How does an antibody hold on to a surface where oily side chains sit among charges of both signs? That was the problem posed by a mostly helical site on the regulatory protein Cgi121 from Methanocaldococcus jannaschii. Covering such a surface displaces water, which is favorable over nonpolar groups but costly for polar groups left without partners.

The target sequence was: MIIRGIRGARINNEIFNLGLKFQILNADVVATKKHVLHAINQAKTKKPIAKSFWMEILVRASGQRQIHEAIKIIGAKDGNVCLICEDEETFRKIYELIGGEIDDSVLEINEDKERLIREIFKIRGFGNVVERVLEKIALIELKKE

The starting antibody Fv was: VH: QVQLQESGPGLVKPSETLSLTCTVSGFLDLKDGYHWVRQAPGKGLEWLGVIYLFGFTFYNTPFTSRLTISVDTSKNQFSLKLSSVTAADTAVYYCARQDTSDNTHWGQGTLVTVSS VL: EIVLTQSPDFQSVTPKEKVTITCRASQSVGSFLHWYQQKPDQSPKLLIKHASTLVSGIPSRFSGSGSGTDFTLTINSLEAEDAATYYCQQSYELPYTFGQGTKLEIK

Modelled complex:
Amino acid sequence: MIIRGIRGARINNEIFNLGLKFQILNADVVATKKHVLHAINQAKTKKPIAKSFWMEILVRASGQRQIHEAIKIIGAKDGNVCLICEDEETFRKIYELIGGEIDDSVLEINEDKERLIREIFKIRGFGNVVERVLEKIALIELKKE
Amino acid sequence: QVQLQESGPGLVKPSETLSLTCTVSGFLDLKDGYHWVRQAPGKGLEWLGVIYLFGFTFYNTPFTSRLTISVDTSKNQFSLKLSSVTAADTAVYYCARQDTSDNTHWGQGTLVTVSS
Amino acid sequence: EIVLTQSPDFQSVTPKEKVTITCRASQSVGSFLHWYQQKPDQSPKLLIKHASTLVSGIPSRFSGSGSGTDFTLTINSLEAEDAATYYCQQSYELPYTFGQGTKLEIK
Repeated sequence: MIIRGIRGARINNEIFNLGLKFQILNADVVATKKHVLHAINQAKTKKPIAKSFWMEILVRASGQRQIHEAIKIIGAKDGNVCLICEDEETFRKIYELIGGEIDDSVLEINEDKERLIREIFKIRGFGNVVERVLEKIALIELKKE
Repeated sequence: QVQLQESGPGLVKPSETLSLTCTVSGFLDLKDGYHWVRQAPGKGLEWLGVIYLFGFTFYNTPFTSRLTISVDTSKNQFSLKLSSVTAADTAVYYCARQDTSDNTHWGQGTLVTVSS
Repeated sequence: EIVLTQSPDFQSVTPKEKVTITCRASQSVGSFLHWYQQKPDQSPKLLIKHASTLVSGIPSRFSGSGSGTDFTLTINSLEAEDAATYYCQQSYELPYTFGQGTKLEIK
């Protein structure tokens, strides 16, 4: 499984028509690679909310149980993305279509990104934002309303 | 202002495939949901399914074996195919777009009659 | 699948009266409950989203309330143009579902 940050990607809707096994997230909402790895682990081990493993990654990473809300929160847009692919060939095919520069630093936290993540995930108070996001993801199981 | 327009044959023979296309003014948005809903004459609204460009589709349970929803991003269109139709599939078919603010935009609907 | 049950199925009302339509979900949908108006031979029109948020361009006589399983659509001073069928719809989980509809007529 390949996880890479890409700076300056342009989303080409054709990537969704290729039958490839991947997911693409808005890197501006990703709280480091730990966030993504935790979402992947939950997609493998928890009762699925979505009907697709690749969609379950997006749902888990968002901290939401509703698919539309999950897409709204962490779905990719033009700019900084986190590309998650089954294998290197899938990665190469998607990357050819979206372009940009491979740059894993887009996954790291900076001051502006932390502010955005705290707003989006509704994280209050001081403390490590990465740990707070992981907490929000873990709490999905308890939000059976 | 987003406009949607359904198109396709108004008459389909039993056992054949009902095929409809929805044309969206502007472009298909990556984060929006693109839905099909139908309404049999004199009956309520029945949700059929949704497609998101993230490669996610979901079909209502009675239709999982017969329904395909697809998208053609180059034409700003999404489509419905319903196979093995019967008279029970006679309905007005609506396409709809759900945006990220959860506003919805609907086509005017197209009547499809299933008759020999 | 979440079943939405509306009440009443049909109501005949006098103009200027207050009208209340209810929607009950078979399980909690939080605030992911929406109200639609459908006039004869027209497509559905979104009135209220997220239980209580009035959609831009919808008259202020329409309001919504509730959360979880019990929801209400209120028309505070009914006008003749409000004769229509009203549907609740949940977006809490797939498949999305509609209530069976409530038809309002004007006396």

All structures and binding outcomes here were computed, and none was measured. Numbering runs sequentially along each chain, without an antibody numbering scheme. Each mutant was compared with the parent, meaning the best design up to that point.

The predicted outcome of heavy-chain K31->R, F58->N and Q98->T was a loss of binding. These mutations touched all three heavy-chain binding loops, or CDRs. Neither the starting design nor the mutant could be placed reliably on the target, so contacts offered no explanation, and the start remained the parent.

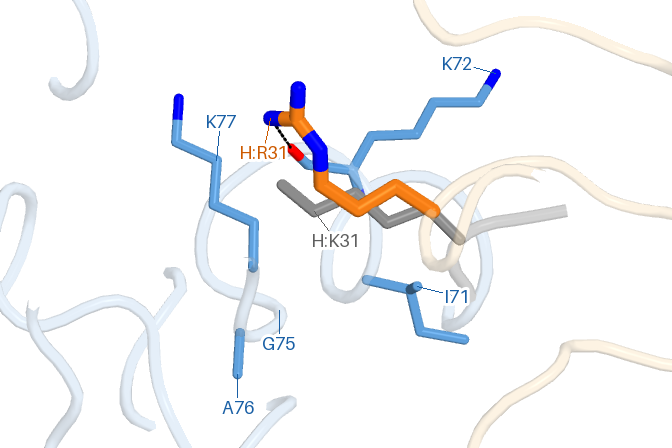
Heavy-chain K31->R is shown with the old side chain in gray, the new one in orange, and target residues including I71, K72 and G75 in blue. These views use one predicted model apiece and draw its polar contacts as dashes; some don't hold up in repeat predictions, and the text doesn't count them.

As for heavy-chain L30->F with light-chain F32->Y, the antibody was predicted to bind worse. Both mutations enlarged a side chain, in CDR-H1 and CDR-L1 respectively, but the docking was too uncertain to blame crowding. The pair was dropped.

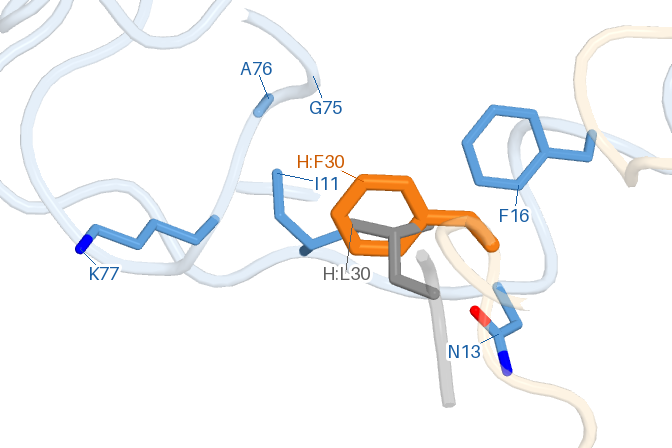
Heavy-chain L30->F is shown with target residues including I11, N13 and F16.

The computed effect of heavy-chain F58->W and Q98->T was a reduction in binding. This mutant, with a larger ring in CDR-H2 and a shorter side chain in CDR-H3, also lacked a trustworthy binding geometry to interpret. The parent stayed.

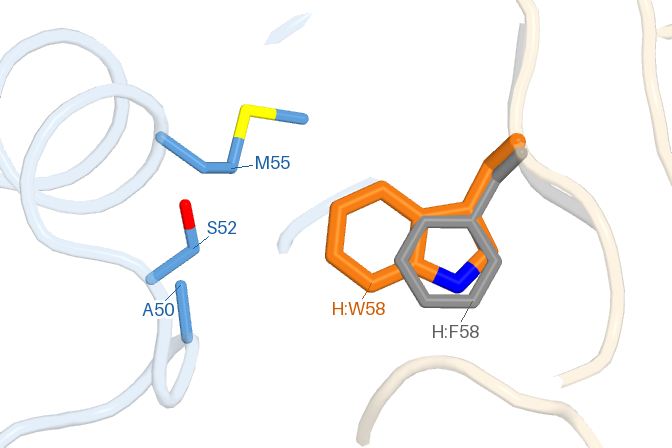
Heavy-chain F58->W is shown with target A50, S52 and M55, with the old binder laid onto the new pose.

The verdict on heavy-chain F54->I and F58->D with light-chain Y92->D was a large predicted benefit, and the complex now had a well-defined arrangement. In CDR-H2, heavy-chain I54 nestled against target F16, M55 and I71, while heavy-chain D58 formed a salt bridge with target K51. In CDR-L3, light-chain D92 hydrogen-bonded to target Q66 and paired with the positive charge of target K144.

Three aromatic rings had given way to a branched hydrocarbon facing an oily patch and two acids facing lysines. Each match made chemical sense, but because they arrived together, none could take the credit alone. This mutant became the parent.

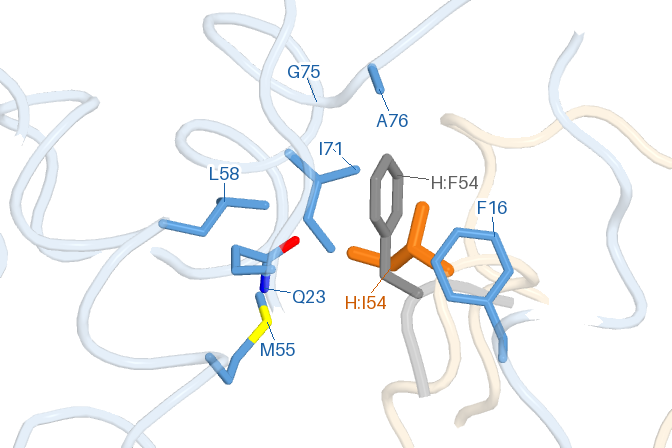
Heavy-chain F54->I is shown with target residues including F16, M55 and I71.

The outcome of heavy-chain D102->G with light-chain G30->D was essentially no change in predicted binding. Heavy-chain D102, in CDR-H3, had hydrogen-bonded to target H68 while sitting near the like charge of target E69, so glycine removed both an attraction and a likely repulsion. Light-chain D30 only grazed target Q66, where glycine had made no lasting contact. Elsewhere, heavy-chain Y52 lost its hold on target H68 as light-chain F32 gained contact with it. Such exchanges may have cancelled out, and the parent was retained.

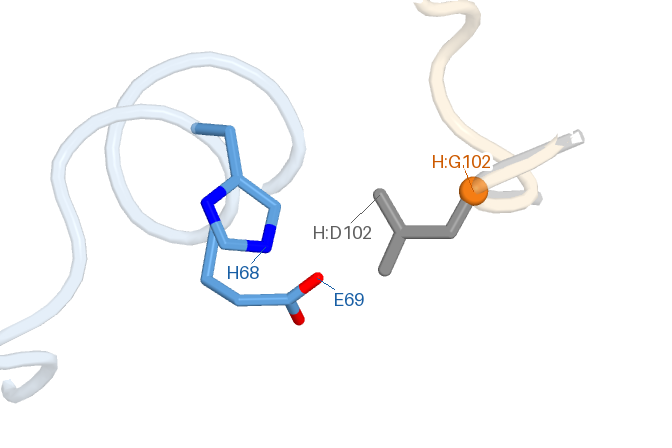
Heavy-chain D102->G is shown with target H68 and E69.

As for heavy-chain F56->Y, the antibody ended up with better predicted binding. The CDR-H2 phenylalanine had rested against target M55 and I67. Tyrosine kept those contacts, reached target A50 and hydrogen-bonded to the backbone of target K51, although heavy-chain T73 lost touch with target N13. The added hydroxyl probably helped by finding a polar partner at the edge of the oily patch without sacrificing the ring's fit. The mutation was carried forward.

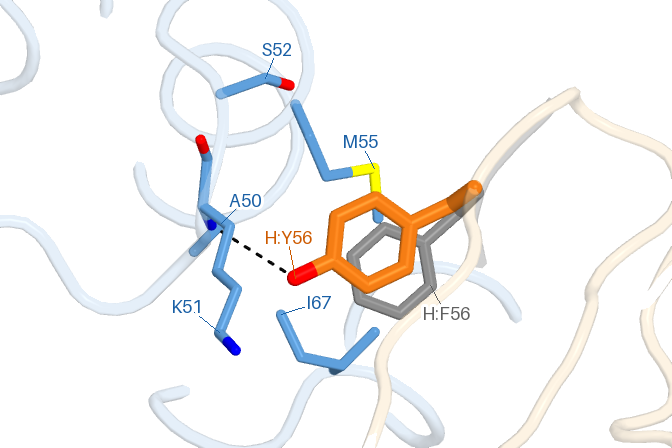
Heavy-chain F56->Y is shown with target A50, K51, S52, M55 and I67.

The modelled effect of light-chain G30->D and L94->F, judged against the parent, was a slight improvement. In CDR-L3, light-chain F94 lay against target I67 as leucine had, perhaps covering it more fully. Light-chain D30 brushed target Q66 and K144, where glycine had had no steady partner, and heavy-chain Y52 lost its packing against target H68. The small gain could not be assigned to either mutation, and both entered the parent.

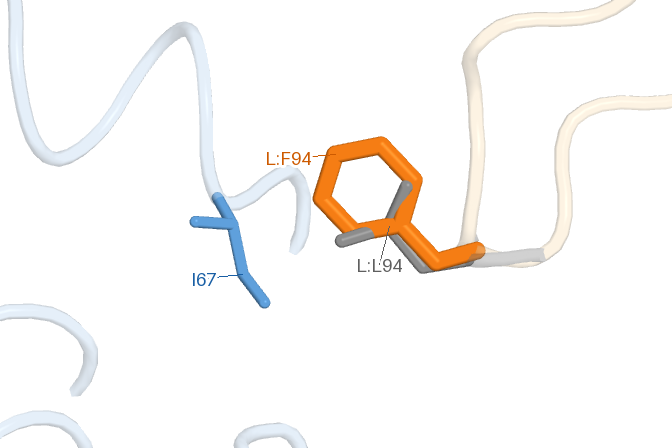
Light-chain L94->F is shown with target I67.

For heavy-chain T100->N and D102->K with light-chain F32->K, the computed verdict was strongly detrimental. Light-chain K32 traded the ring's contacts with target Q66 and E69 for a salt bridge to E69, and heavy-chain K102 removed the like-charge pairing with that glutamate and leaned on target H68.

However, heavy-chain N100, though still touching target K72, lacked the backbone hydrogen bond that threonine had made to it. Heavy-chain K31 also lost its hydrogen bonds to the target backbone at K72 and G75. Better charge matching apparently could not repay these losses, and the mutant was set aside.

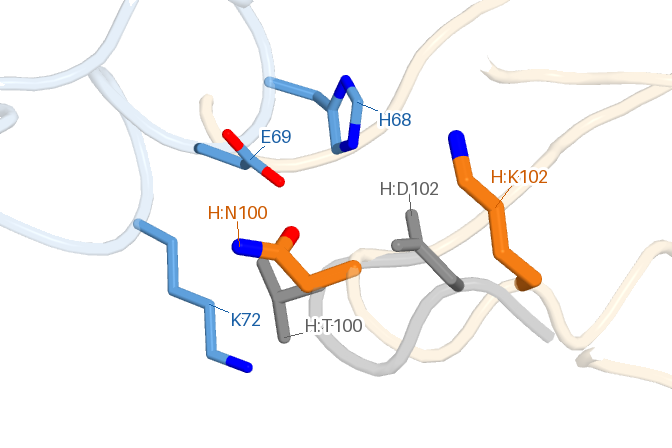
Heavy-chain T100->N and D102->K are shown with target H68, E69 and K72.

The predicted outcome of heavy-chain Y52->S and D102->H with light-chain F32->Q was a large loss. In the parent, heavy-chain Y52 hydrogen-bonded to target H68 and pressed against I71, while light-chain F32 covered target Q66 and E69. Removing both rings plausibly outweighed any relief of repulsion at heavy-chain position 102, though the mutant had no dependable placement to inspect. It was not kept.

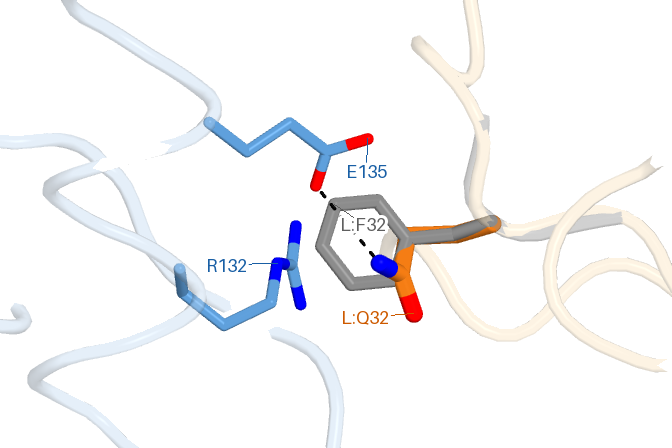
Light-chain F32->Q is shown with target R132 and E135, with the old binder laid onto the new pose.

As for heavy-chain L53->Y and Y56->M with light-chain F94->R, the antibody was expected to bind far worse, and it no longer docked convincingly. Heavy-chain L53 had only skimmed target N13 and F16, but heavy-chain Y56 and light-chain F94 had both covered target I67. Methionine could not reproduce the tyrosine's hydroxyl, and arginine put a charge where an oily contact had been. Either could have hurt, as could the bulk of heavy-chain Y53. The parent stood.

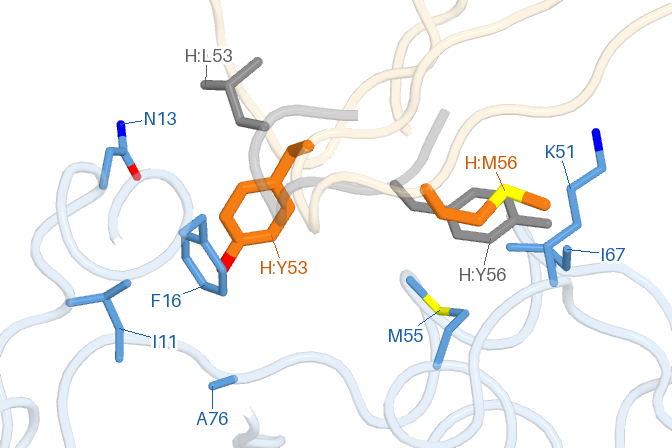
Heavy-chain Y56->M and L53->Y are shown with target residues including N13, F16, K51, M55 and I67.

The effect of heavy-chain D58->W on predicted binding was neutral. Aspartate had both lain against target K51 and formed a salt bridge with it, whereas tryptophan kept only the close contact. Lysine offers a hydrocarbon stem as well as a charge, so a broad ring may have compensated. The salt bridge thus looked replaceable, although the parent kept its aspartate.

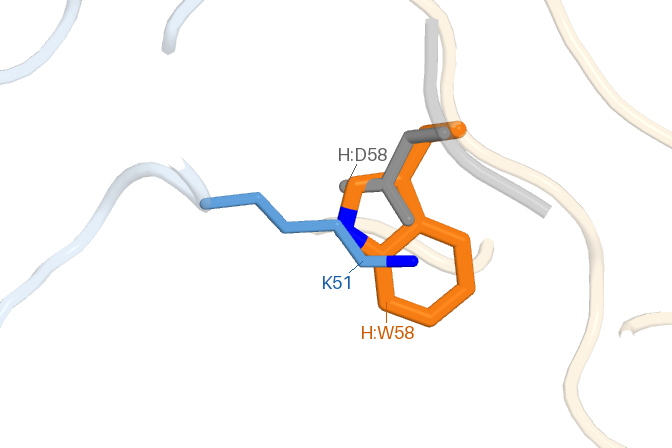
Heavy-chain D58->W is shown with target K51.

The verdict on heavy-chain Y52->S with I54->W was a steep fall in predicted binding, with no reliable arrangement of the complex. Serine removed the ring that had engaged target H68 and I71, and tryptophan may have been too large for isoleucine's place against target F16, M55 and I71. Both mutants carrying heavy-chain S52 had fared badly, but neither isolated it. These mutations were discarded.

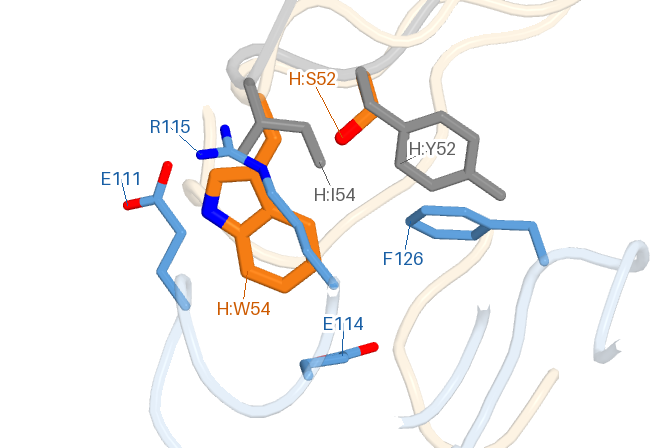
Heavy-chain I54->W and Y52->S are shown with target E111, E114, R115 and F126, with the old binder laid onto the new pose.

The outcome of heavy-chain G55->V with light-chain S28->E and D92->N was a loss in modelled binding. Heavy-chain V55 made fuller contact with target F16 than glycine had, light-chain position 28 remained without a steady partner, and light-chain N92 preserved the hydrogen bond to target Q66. Light-chain F32 did slip off target E69, but the contacts gave no clear explanation. Valine may have strained a CDR-H2 shape suited to glycine. The parent was unchanged.

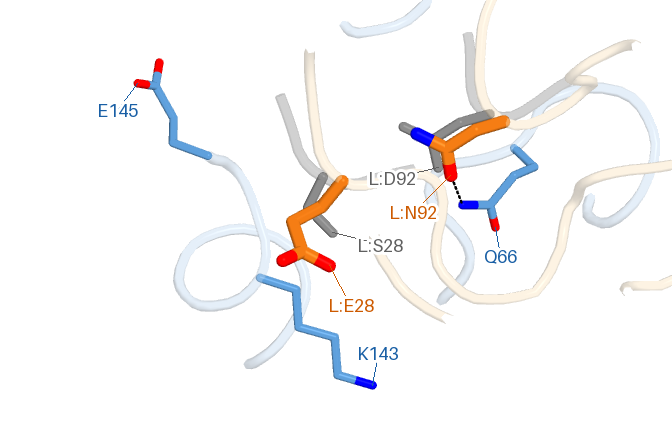
Light-chain D92->N and S28->E are shown with target Q66, K143 and E145.

As for heavy-chain D29->K and S101->D, the antibody was predicted to bind about as well as before. Heavy-chain position 29 made no lasting target contact with either charge, and heavy-chain position 101 went from having no partner to just grazing target K72. Both seemed too peripheral to matter much, and neither mutation was adopted.

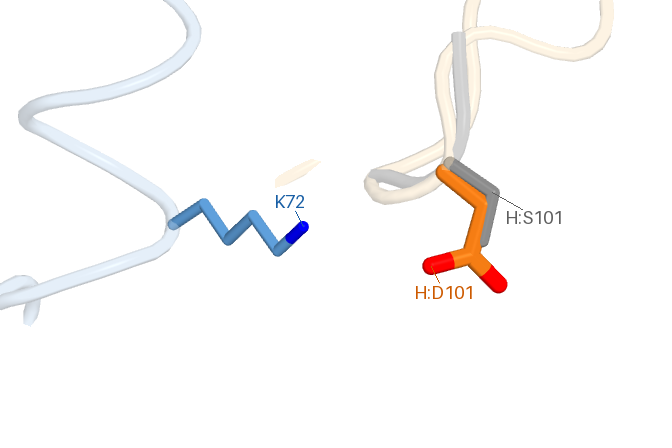
Heavy-chain S101->D is shown with target K72.

The computed effect of light-chain D30->F and D92->H on binding was neutral. Light-chain F30 replaced glancing contacts with a seat against the target's terminal K143, K144 and E145. Light-chain H92 kept the hydrogen bond to target Q66 and added contact with R65. The broader interface brought no clear gain, perhaps because a charged chain end offered a ring little reward. The parent stayed.

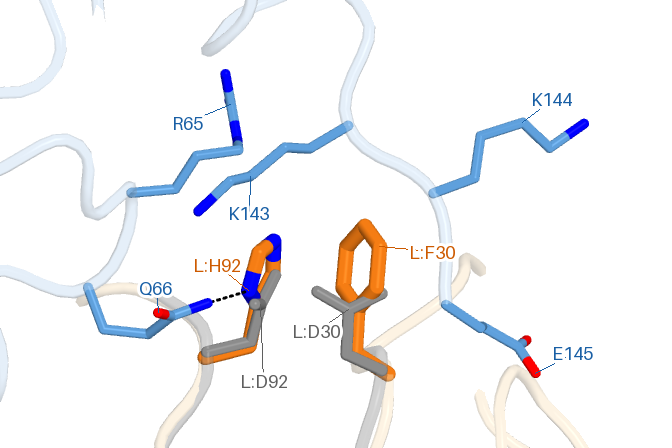
Light-chain D30->F and D92->H are shown with target R65, Q66, K143, K144 and E145.

For light-chain F94->D, the predicted verdict was slightly detrimental. Phenylalanine had covered target I67, whereas aspartate scarcely reached it, and heavy-chain T100 also let go of target K72. A short, charged side chain was probably a poor partner for isoleucine, so phenylalanine was retained.

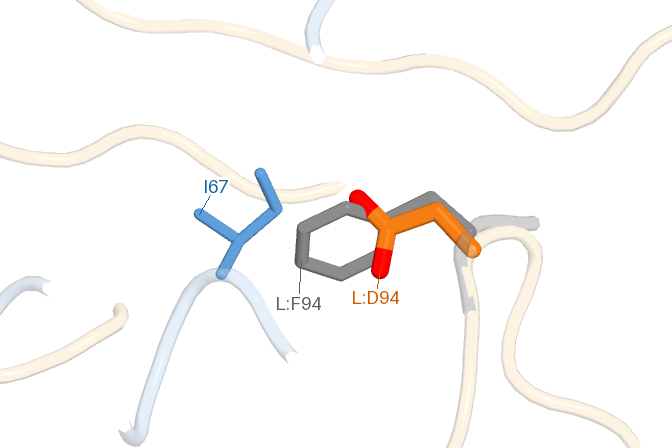
Light-chain F94->D is shown with target I67.

The outcome of heavy-chain Q98->T and D102->G with light-chain F32->Y was weaker predicted binding. Light-chain Y32 kept the ring's contacts with target Q66 and E69, hydrogen-bonded to both and reached H68. But heavy-chain T98 lost glutamine's contact with target H68, heavy-chain G102 had no steady partner, and the hydrogen bonds to that histidine from heavy-chain Y52 and the heavy-chain D99 backbone disappeared. Those losses may have outweighed the light-chain gains, and the mutant was not kept.

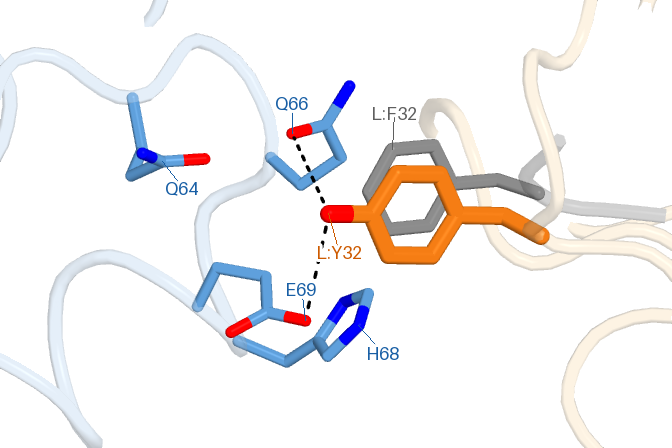
Light-chain F32->Y is shown with target Q64, Q66, H68 and E69.

The best design overall carried heavy-chain F54->I, F56->Y and F58->D with light-chain G30->D, Y92->D and L94->F, and it was predicted to bind far better than the start.

Its sequence was: VH: QVQLQESGPGLVKPSETLSLTCTVSGFLDLKDGYHWVRQAPGKGLEWLGVIYLIGYTDYNTPFTSRLTISVDTSKNQFSLKLSSVTAADTAVYYCARQDTSDNTHWGQGTLVTVSS VL: EIVLTQSPDFQSVTPKEKVTITCRASQSVDSFLHWYQQKPDQSPKLLIKHASTLVSGIPSRFSGSGSGTDFTLTINSLEAEDAATYYCQQSDEFPYTFGQGTKLEIK

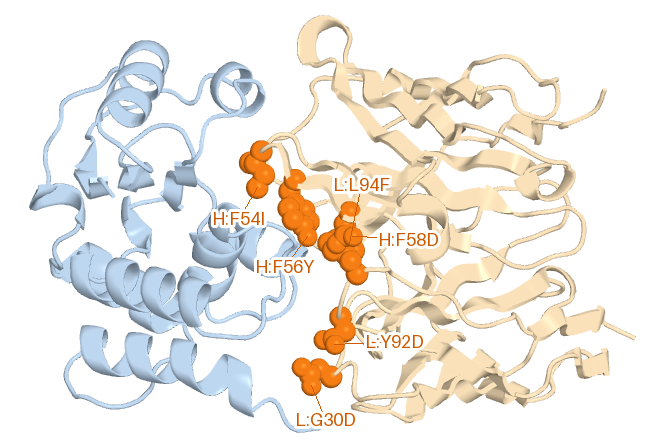
The whole final complex is shown with the target in pale blue, the binder in pale orange, and side chains that differ from the start as orange spheres.

Against this target, the predictions favored covering the oily surface formed by F16, M55, I67 and I71. That meant a compact hydrophobic residue at heavy-chain position 54, a nonpolar one at light-chain position 94, and tyrosines at heavy-chain positions 52 and 56 that combined ring contact with hydrogen bonding. Heavy-chain Y56 had the cleanest support, having been introduced alone. Heavy-chain L30 extended the coverage to target I11.

On the polar side, the favored design held target H68 through heavy-chain Y52, Q98 and the D99 backbone, and the target's K72 to G75 stretch through heavy-chain K31 and T100. Light-chain F32 laid a ring over target Q66 and E69. There was more latitude at heavy-chain position 58, where aspartate or tryptophan suited target K51, and at light-chain position 92, where several polar side chains could hydrogen-bond to target Q66.

The predictions argued against placing a charge beside target I67 and, on evidence from combined mutations only, against shrinking heavy-chain Y52 or Q98 or enlarging heavy-chain I54 or G55. They favored preserving the central packing and hydrogen bonds over trading them for a new salt bridge or more contact at the rim.